User: A glutamate on one helix of my target, a glutaredoxin domain-containing protein, sits at the site where a nanobody is modelled to dock. What does the interface look like?

Target sequence: MAEYHLEIYTRPTCSDCQDLKNFLEEHQIPHKQYDLAKQPEKEKELKKITGNRIVPGIVFSRSSMLGLRKKVKSMTGFEQNKKEFKKLLEVS

Starting nanobody: QVQLQESGGGLVQAGGSLRLSCAAAGRTISELNTGWFRQAPGKEREFVGTMYGDDGSTYYADSVKGRFIISRDNAKNTVYLQMNSLKPEDTAVYYCAAQEALNVRYRGYAYWGQGTQVTVSS

A model of the two together, with the target as the first chain:
């Protein structure tokens, strides 16, 4: 069973972001959302993680033995990464 | 473990309003995503909306968007569903449910309240 923390970076006007949110709600997948319209300071963090400011930003992480969170995978865009995204979540 | 208890259901006329409460015990609601679901007789349980515990943001099903508002009171460890402009098709047993907020291994909602009946008369 997958044991990741899932964080997403979104904007309210982003249709790909809406598709991602619909998917996560359909499959009842826990996640943390950063709405860049409400938290614009998080854009710097997104750029650090994915290398760009394009939304949705998708970040999978896992706790290490030392209690630190390690990035496992990041993605820019939902529809173009949908197969890999579903595979990491073990969703058919 | 998390215990959830809904309250506030009842009979209301179409166009009216009703507020449901979901009191949580065992964990703080900031550590949980709290969902509202409903089930009408003979139908599958339907998603209504979610409040994400870490920042209090919300997400709603299209059928209730603009009419229903999820809020919370962290001091009372309680999540609310404000239902406005009620219609007869909103008639259902309403459930609150919870999952852990971040880890995808807790997909689905593991903790459920007993439900509260909402009846909207025409």
């Amino acid at each position: 069973m997958a044991e990741y923390h899932l964080e997403i970076y979104t904007r309210p006007t982003c249709s790909d972001c809406q598709d991602l949110k619909n998917f996560l709600e359909e499959h009842q997948i826990p996640h943390k959302q950063y709405d860049l319209a409400k938290q614009p300071e998080k854009e710097k963090e997104l750029k650090k993680i994915t290398g760009n400011r394009i939304v949705p930003g998708i970040v999978f992480s896992r706790s290490s033995m030392l209690g630190l969170r390690k990035k496992v995978k990041s993605m820019t865009g939902f529809e173009q990464n949908k197969k890999e995204f579903k595979k990491l979540l073990e969703v058919s | 473990q998390v215990q959830l208890q809904e309250s506030g259901g009842g009979l209301v006329q179409a166009g009216g309003s009703l507020r449901l409460s979901c009191a949580a015990a065992g964990r703080t609601i900031s550590e949980l995503n709290t969902g509202w679901f409903r089930q009408a007789p003979g139908k599958e349980r339907e998603f209504v909306g979610t409040m994400y515990g870490d920042d209090g943001s919300t997400y709603y099903a299209d059928s209730v968007k603009g009419r229903f508002i999820i809020s919370r009171d962290n001091a009372k460890n309680t999540v609310y569903l404000q239902m406005n402009s009620l219609k007869p098709e909103d008639t259902a047993v309403y459930y609150c449910a919870a999952q852990e907020a971040l880890n995808v291994r807790y997909r689905g909602y593991a903790y459920w309240g007993q439900g509260t009946q909402v009846t909207v008369s025409s």

Reply: The structures and binding effects here all come from computation rather than measurement. Numbering runs sequentially along each chain, not by an antibody scheme.

That glutamate, target Glu25, hydrogen-bonds to Thr50 and Tyr52 in the binder's CDR2 loop. The binder's CDR3 pairs its backbone with the target strand carrying Tyr4 and Leu6, and also lies against the target loop from Gln28 to Pro30.

User: What happens on changing binder tyrosine 106 to valine?

Reply: Tyr106, in CDR3, only grazes target Pro30. Predicted affinity decreases, and the starting design stays. The variant has no reliable modelled pose, and so faint an original contact does not explain the loss.

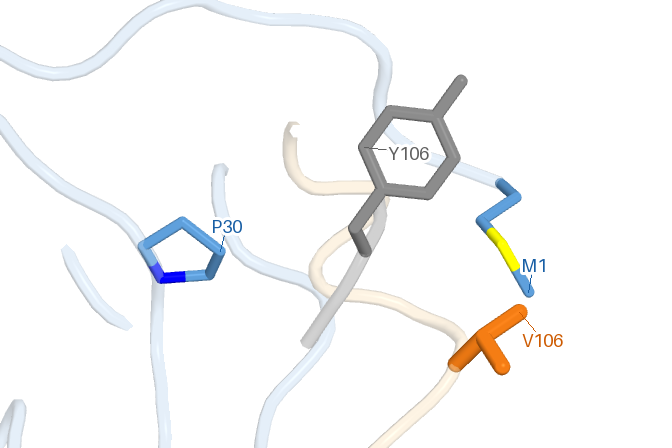
Tyrosine 106 to valine, overlaid on the earlier pose near target Met1 and Pro30, with the old side chain gray, the new one orange and target residues blue. Here and below, any dashes link polar atoms that lie close in one sampled model; some don't hold up in repeat predictions, and the text doesn't count them.

User: And binder arginine 107 to leucine?

Reply: Arg107, in CDR3, hydrogen-bonds to the backbone of target Leu89. The mutation is predicted to weaken binding greatly. No dependable pose emerges, but leucine's side chain cannot donate a hydrogen bond, which may be the cost.

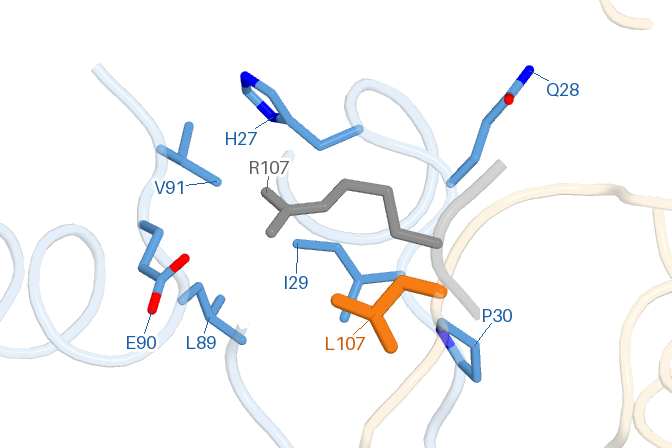
Arginine 107 to leucine, overlaid on the earlier pose near target Ile29 and Leu89.

User: What about aspartate 54 to serine together with tyrosine 106 to valine?

Reply: Binder Asp54, in CDR2, rests against target Lys32 and forms a salt bridge with it, while binder Tyr106 grazes target Pro30. Predicted affinity rises sharply, and this becomes the best design so far, with both mutations carried forward.

Ser54 hydrogen-bonds to the backbone of target Gln33, and Val106 remains marginal. Binder Asn33 and Asp55 gain bonds to the target backbone at His31 and Asp35, respectively, though some CDR3 packing is lost. Since the valine alone is unfavorable, the serine appears responsible. A small hydroxyl side chain may let CDR2 settle along the target strand, outweighing an exposed salt bridge.

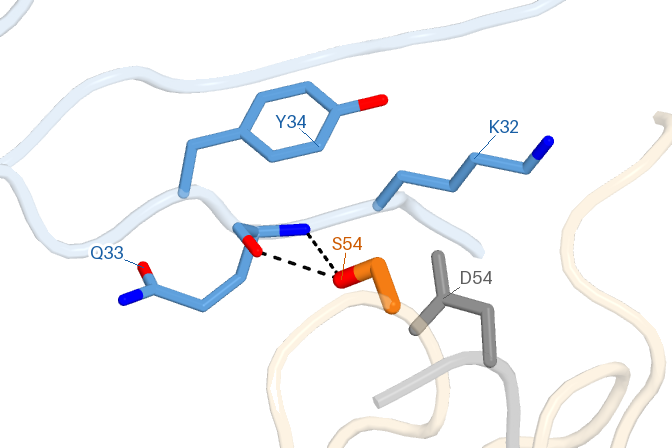
Aspartate 54 to serine, beside target Lys32, Gln33 and Tyr34.

User: From there, how do serine 54 to tyrosine and arginine 107 to methionine fare together?

Reply: Binder Ser54 bonds to the backbone of target Gln33; binder Arg107 lies against target Ile29 and bonds to the backbone of target Leu89. This variant is far inferior by the score, and its placement is uncertain. A bulky ring may crowd the strand, and methionine lacks arginine's donors, but the effects cannot be separated.

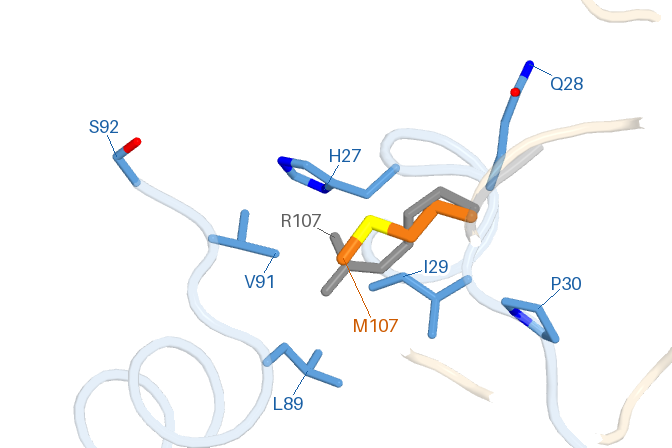
Arginine 107 to methionine, near target Ile29, Leu89 and Ser92.

User: What does alanine 101 to glycine do?

Reply: Binder Ala101, in CDR3, sits against target His31. The mutation is expected to reduce affinity substantially. With no trustworthy pose, the inference is that removing the methyl group costs packing and loosens the loop.

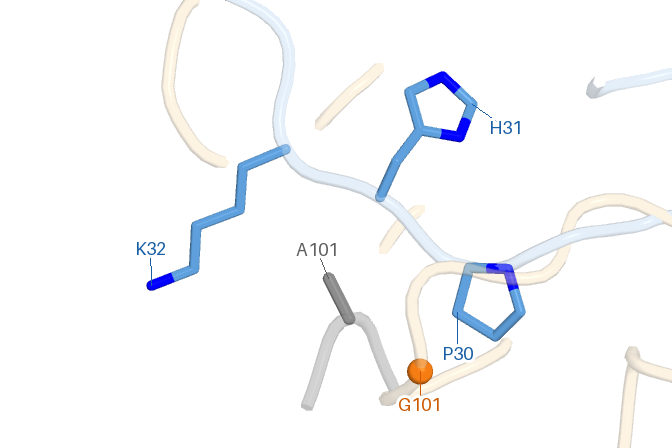
Alanine 101 to glycine, overlaid on the earlier pose near target Pro30, His31 and Lys32.

User: And tyrosine 52 to asparagine?

Reply: Binder Tyr52, in CDR2, leans on target His31 and Gln33. The change is predicted to strengthen binding greatly, so Asn52 joins Ser54 and Val106 in the best design so far.

Asn52 hydrogen-bonds to the target backbone at His31 and Gln33 and fits against target Lys32 and Gln33. Binder Ser54 gains a backbone hydrogen bond to target Gln39, and binder Asp55 now touches target Tyr34, although binder Ser57 loses its hold on target Gln33 and Lys38. An amide can both donate and accept hydrogen bonds, which probably suits this exposed backbone better than a large ring does.

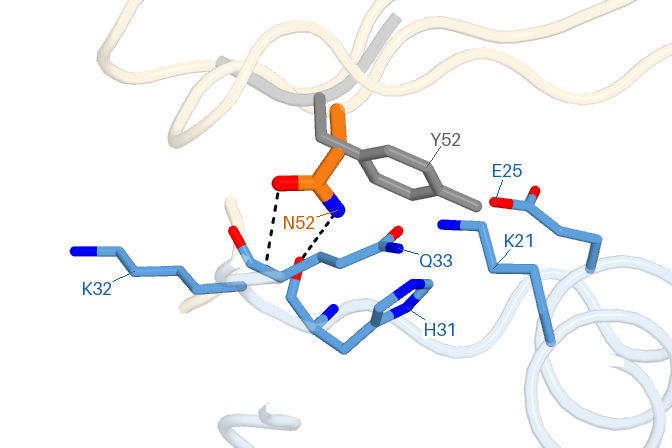
Tyrosine 52 to asparagine, among target Glu25, His31, Lys32 and Gln33.

User: How about tyrosine 59 to glutamate?

Reply: Binder Tyr59, in CDR2, covers Lys21, Asn22 and Glu25 on the target helix and hydrogen-bonds to that asparagine. Predicted affinity falls steeply, and the variant cannot be placed reliably. Glutamate likely gives up the ring's packing while bringing negative charge near target Glu25.

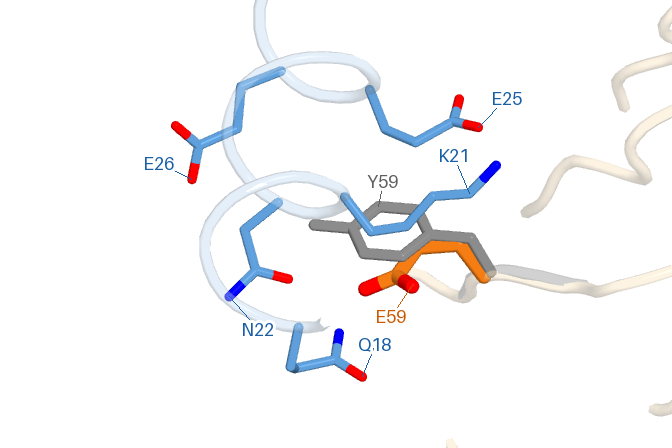
Tyrosine 59 to glutamate, overlaid on the earlier pose near target Lys21, Asn22 and Glu25.

User: What if aspartate 55 to glycine is paired with leucine 102 to serine?

Reply: Binder Asp55, in CDR2, touches target Gln33 and Tyr34 and bonds to the backbone of target Asp35, despite their like charges. Binder Leu102, in CDR3, contacts target Glu3 and pairs backbones with target Tyr4. The pair is expected to reduce affinity greatly. No pose is dependable; any relief of repulsion is presumably outweighed by lost side-chain contacts, but neither mutation can be singled out.

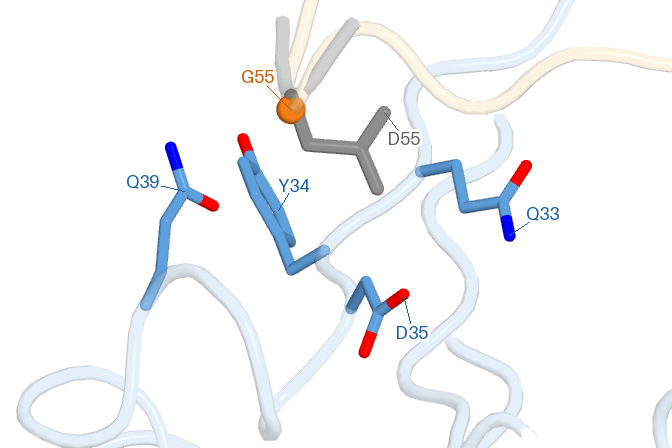
Aspartate 55 to glycine, overlaid on the earlier pose near target Gln33, Tyr34 and Asp35.

User: What comes of glutamine 99 to arginine?

Reply: Binder Gln99, in CDR3, bonds to the backbone of target Gln28 and rests on target Pro30. By the score, the variant is far inferior. Arg99 keeps those contacts and adds others, including a salt bridge with target Glu25. However, binder Thr50 loses its hydrogen bond to that glutamate, and binder Tyr59 and Ser54 lose packing on target Lys21 and Tyr34, respectively. The longer side chain may disturb its neighbors more than it contributes.

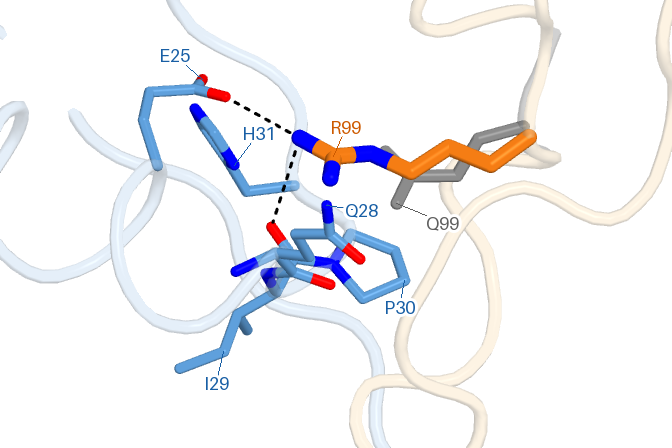
Glutamine 99 to arginine, near target Glu25, Gln28 and Pro30.

User: And serine 54 to aspartate with valine 106 to tyrosine, restoring the starting residues there?

Reply: Binder Ser54 nestles against target Lys32 and Tyr34 and bonds to target Gln33 and Gln39; binder Val106 hardly reaches target Pro30. Predicted affinity decreases sharply. Asp54 only skims the strand, Tyr106 stays peripheral, and binder Asn52 loses its bond to the backbone of target Gln33. Although both positions change, this suggests that Asn52 needs the nearby serine to sit well.

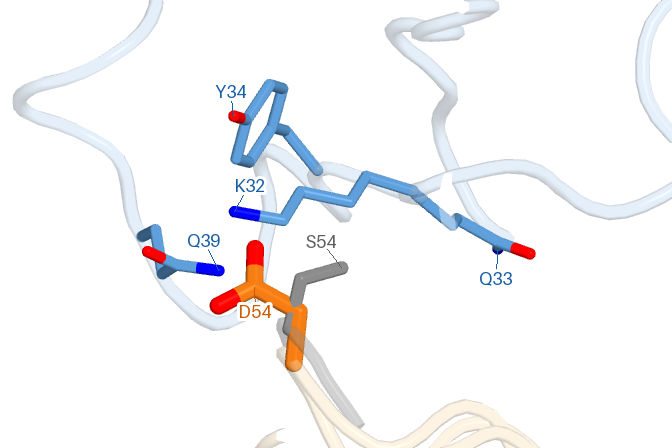
Serine 54 to aspartate, near target Lys32, Gln33, Tyr34 and Gln39.

User: What about serine 57 to alanine?

Reply: Binder Ser57, in CDR2, makes only glancing contact with target Gln33, Asp35 and Lys38. The mutation is predicted to weaken binding considerably. Ala57 is similarly peripheral, while binder Thr50, Asn52 and Ser54 each lose some packing. The hydroxyl may help shape the loop, since its direct contacts do not explain so large an effect.

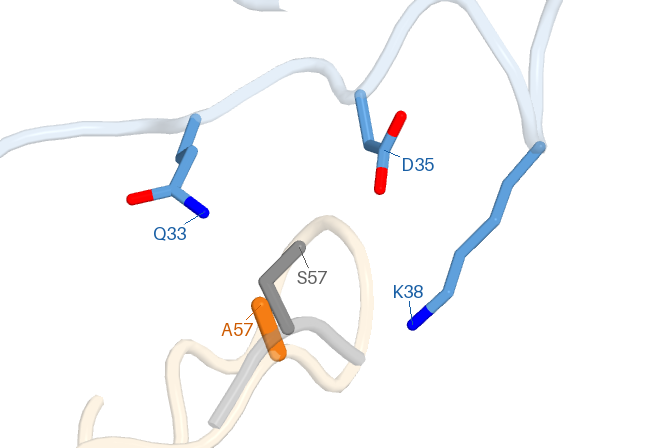
Serine 57 to alanine, near target Gln33, Asp35 and Lys38.

User: How does tyrosine 59 to leucine with glycine 108 to methionine compare?

Reply: Binder Tyr59 lies on the target helix around Asn22, and binder Gly108, in CDR3, pairs backbones with target Gln28. Predicted affinity falls a long way, with no convincing pose. Leucine may cover the helix poorly, or methionine may not fit where glycine does.

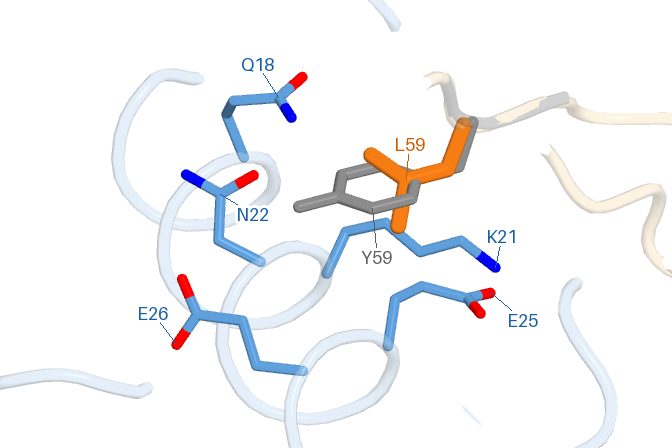
Tyrosine 59 to leucine, overlaid on the earlier pose near target Lys21, Asn22 and Glu25.

User: And tyrosine 59 to phenylalanine with tyrosine 109 to lysine?

Reply: Binder Tyr59 hydrogen-bonds to target Asn22 as it covers the helix, and binder Tyr109, in CDR3, leans on target Gln28. Together the mutations are expected to reduce affinity markedly, and the pose is unresolved. Phenylalanine keeps the ring without the hydroxyl, but the lysine could equally be responsible.

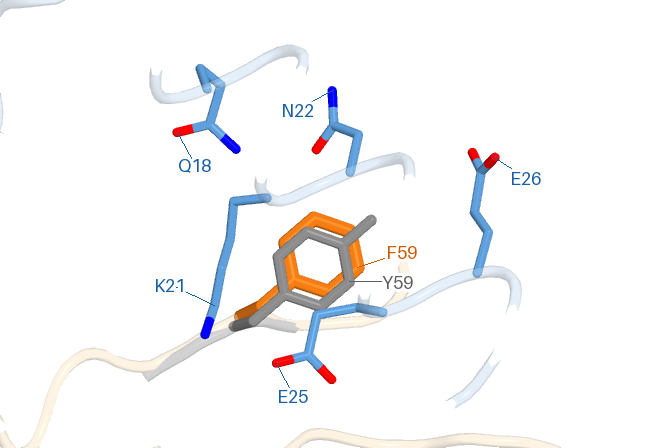
Tyrosine 59 to phenylalanine, overlaid on the earlier pose near target Lys21, Asn22 and Glu25.

User: What does asparagine 52 to threonine do?

Reply: Binder Asn52 bridges the target backbone at His31 and Gln33. Threonine is far inferior by the score and yields no reliable pose. Being small and polar seems insufficient here: the amide's reach and geometry probably matter.

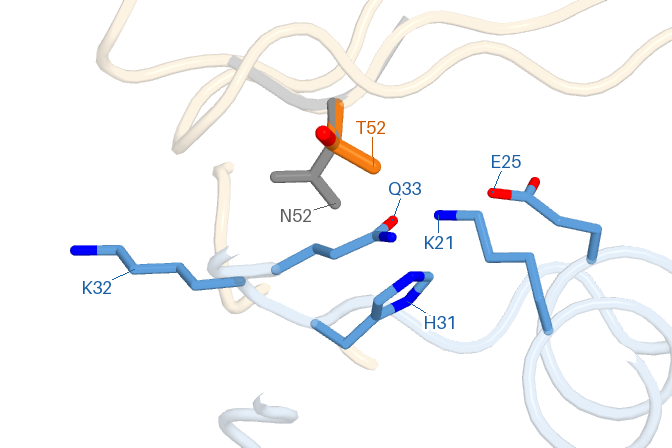
Asparagine 52 to threonine, overlaid on the earlier pose near target His31, Lys32 and Gln33.

User: How about arginine 105 to serine?

Reply: Binder Arg105, in CDR3, lies against Ser92 at the end of the target chain and bonds to its backbone. Predicted affinity decreases greatly. The variant's placement is uncertain, but serine is plausibly too short to reach that terminus.

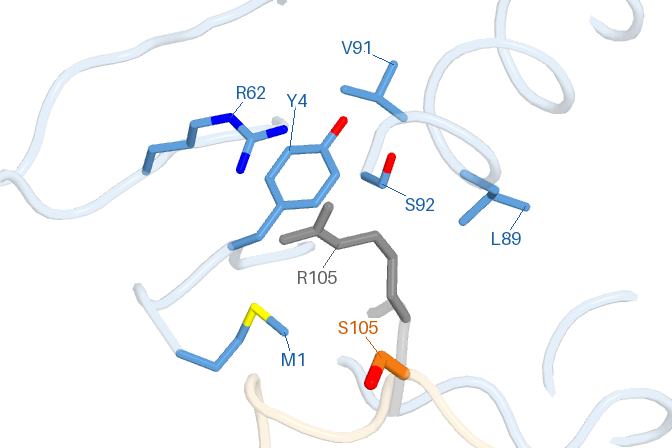
Arginine 105 to serine, overlaid on the earlier pose near target Val91 and Ser92.

User: And glutamine 99 to arginine with glycine 108 to tyrosine?

Reply: Binder Gln99 and Gly108 both bond to the backbone of target Gln28, and the glutamine also touches target Pro30. The combination is predicted to weaken binding substantially. Arg99 retains its backbone bond, but Tyr108 makes no stable contact, and binder Tyr109 and Tyr59 lose packing on target Gln28 and Lys21, respectively. Bulk at position 108 may displace the loop, though the arginine is already unfavorable alone.

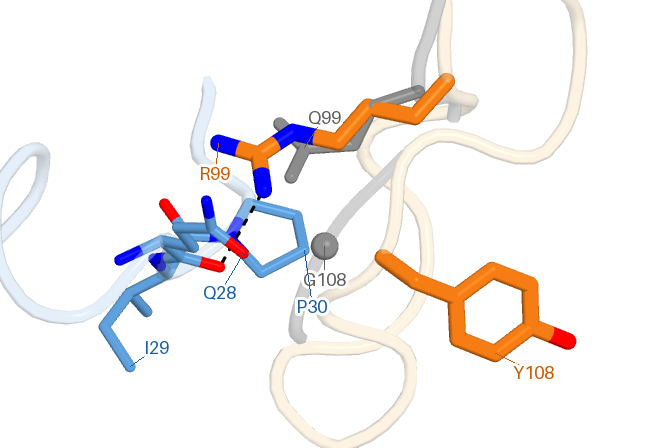
Glutamine 99 to arginine and glycine 108 to tyrosine, near target Gln28, Ile29 and Pro30.

User: Which design is best overall, and what does this target want?

Reply: The best carries tyrosine 52 to asparagine, aspartate 54 to serine and tyrosine 106 to valine, and its predicted affinity is far above the start's.

Final nanobody: QVQLQESGGGLVQAGGSLRLSCAAAGRTISELNTGWFRQAPGKEREFVGTMNGSDGSTYYADSVKGRFIISRDNAKNTVYLQMNSLKPEDTAVYYCAAQEALNVRVRGYAYWGQGTQVTVSS

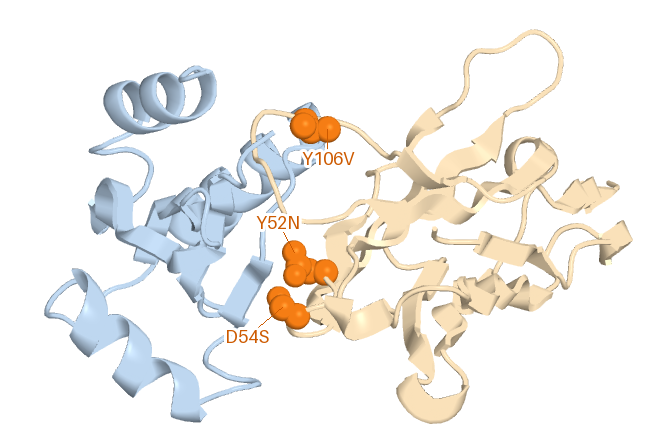
The final complex, with the target pale blue, the binder pale orange and side chains that differ from the start as orange spheres.

The predictions favor a CDR2 that hydrogen-bonds to the target backbone from His31 to Asp35, using an amide at binder position 52 and a small hydroxyl at 54, supported by Asp55 and Ser57. They also favor keeping binder Thr50 and Tyr59 against the target helix around Glu25.

In the binder's CDR3, they favor neutral Gln99, the methyl group of Ala101, and long hydrogen-bond donors, Arg105 and Arg107, near the target's C-terminus. Binder Leu102, Val104 and Gly108 supply backbone pairing, though their individual contributions are not isolated, and Val106 shows no benefit of its own.

The predictions argue against aspartate at binder position 54, tyrosine or threonine at 52, glutamate at 59 and arginine at 99. Above all, they disfavor gaining a salt bridge at the expense of well-placed hydrogen bonds and packing.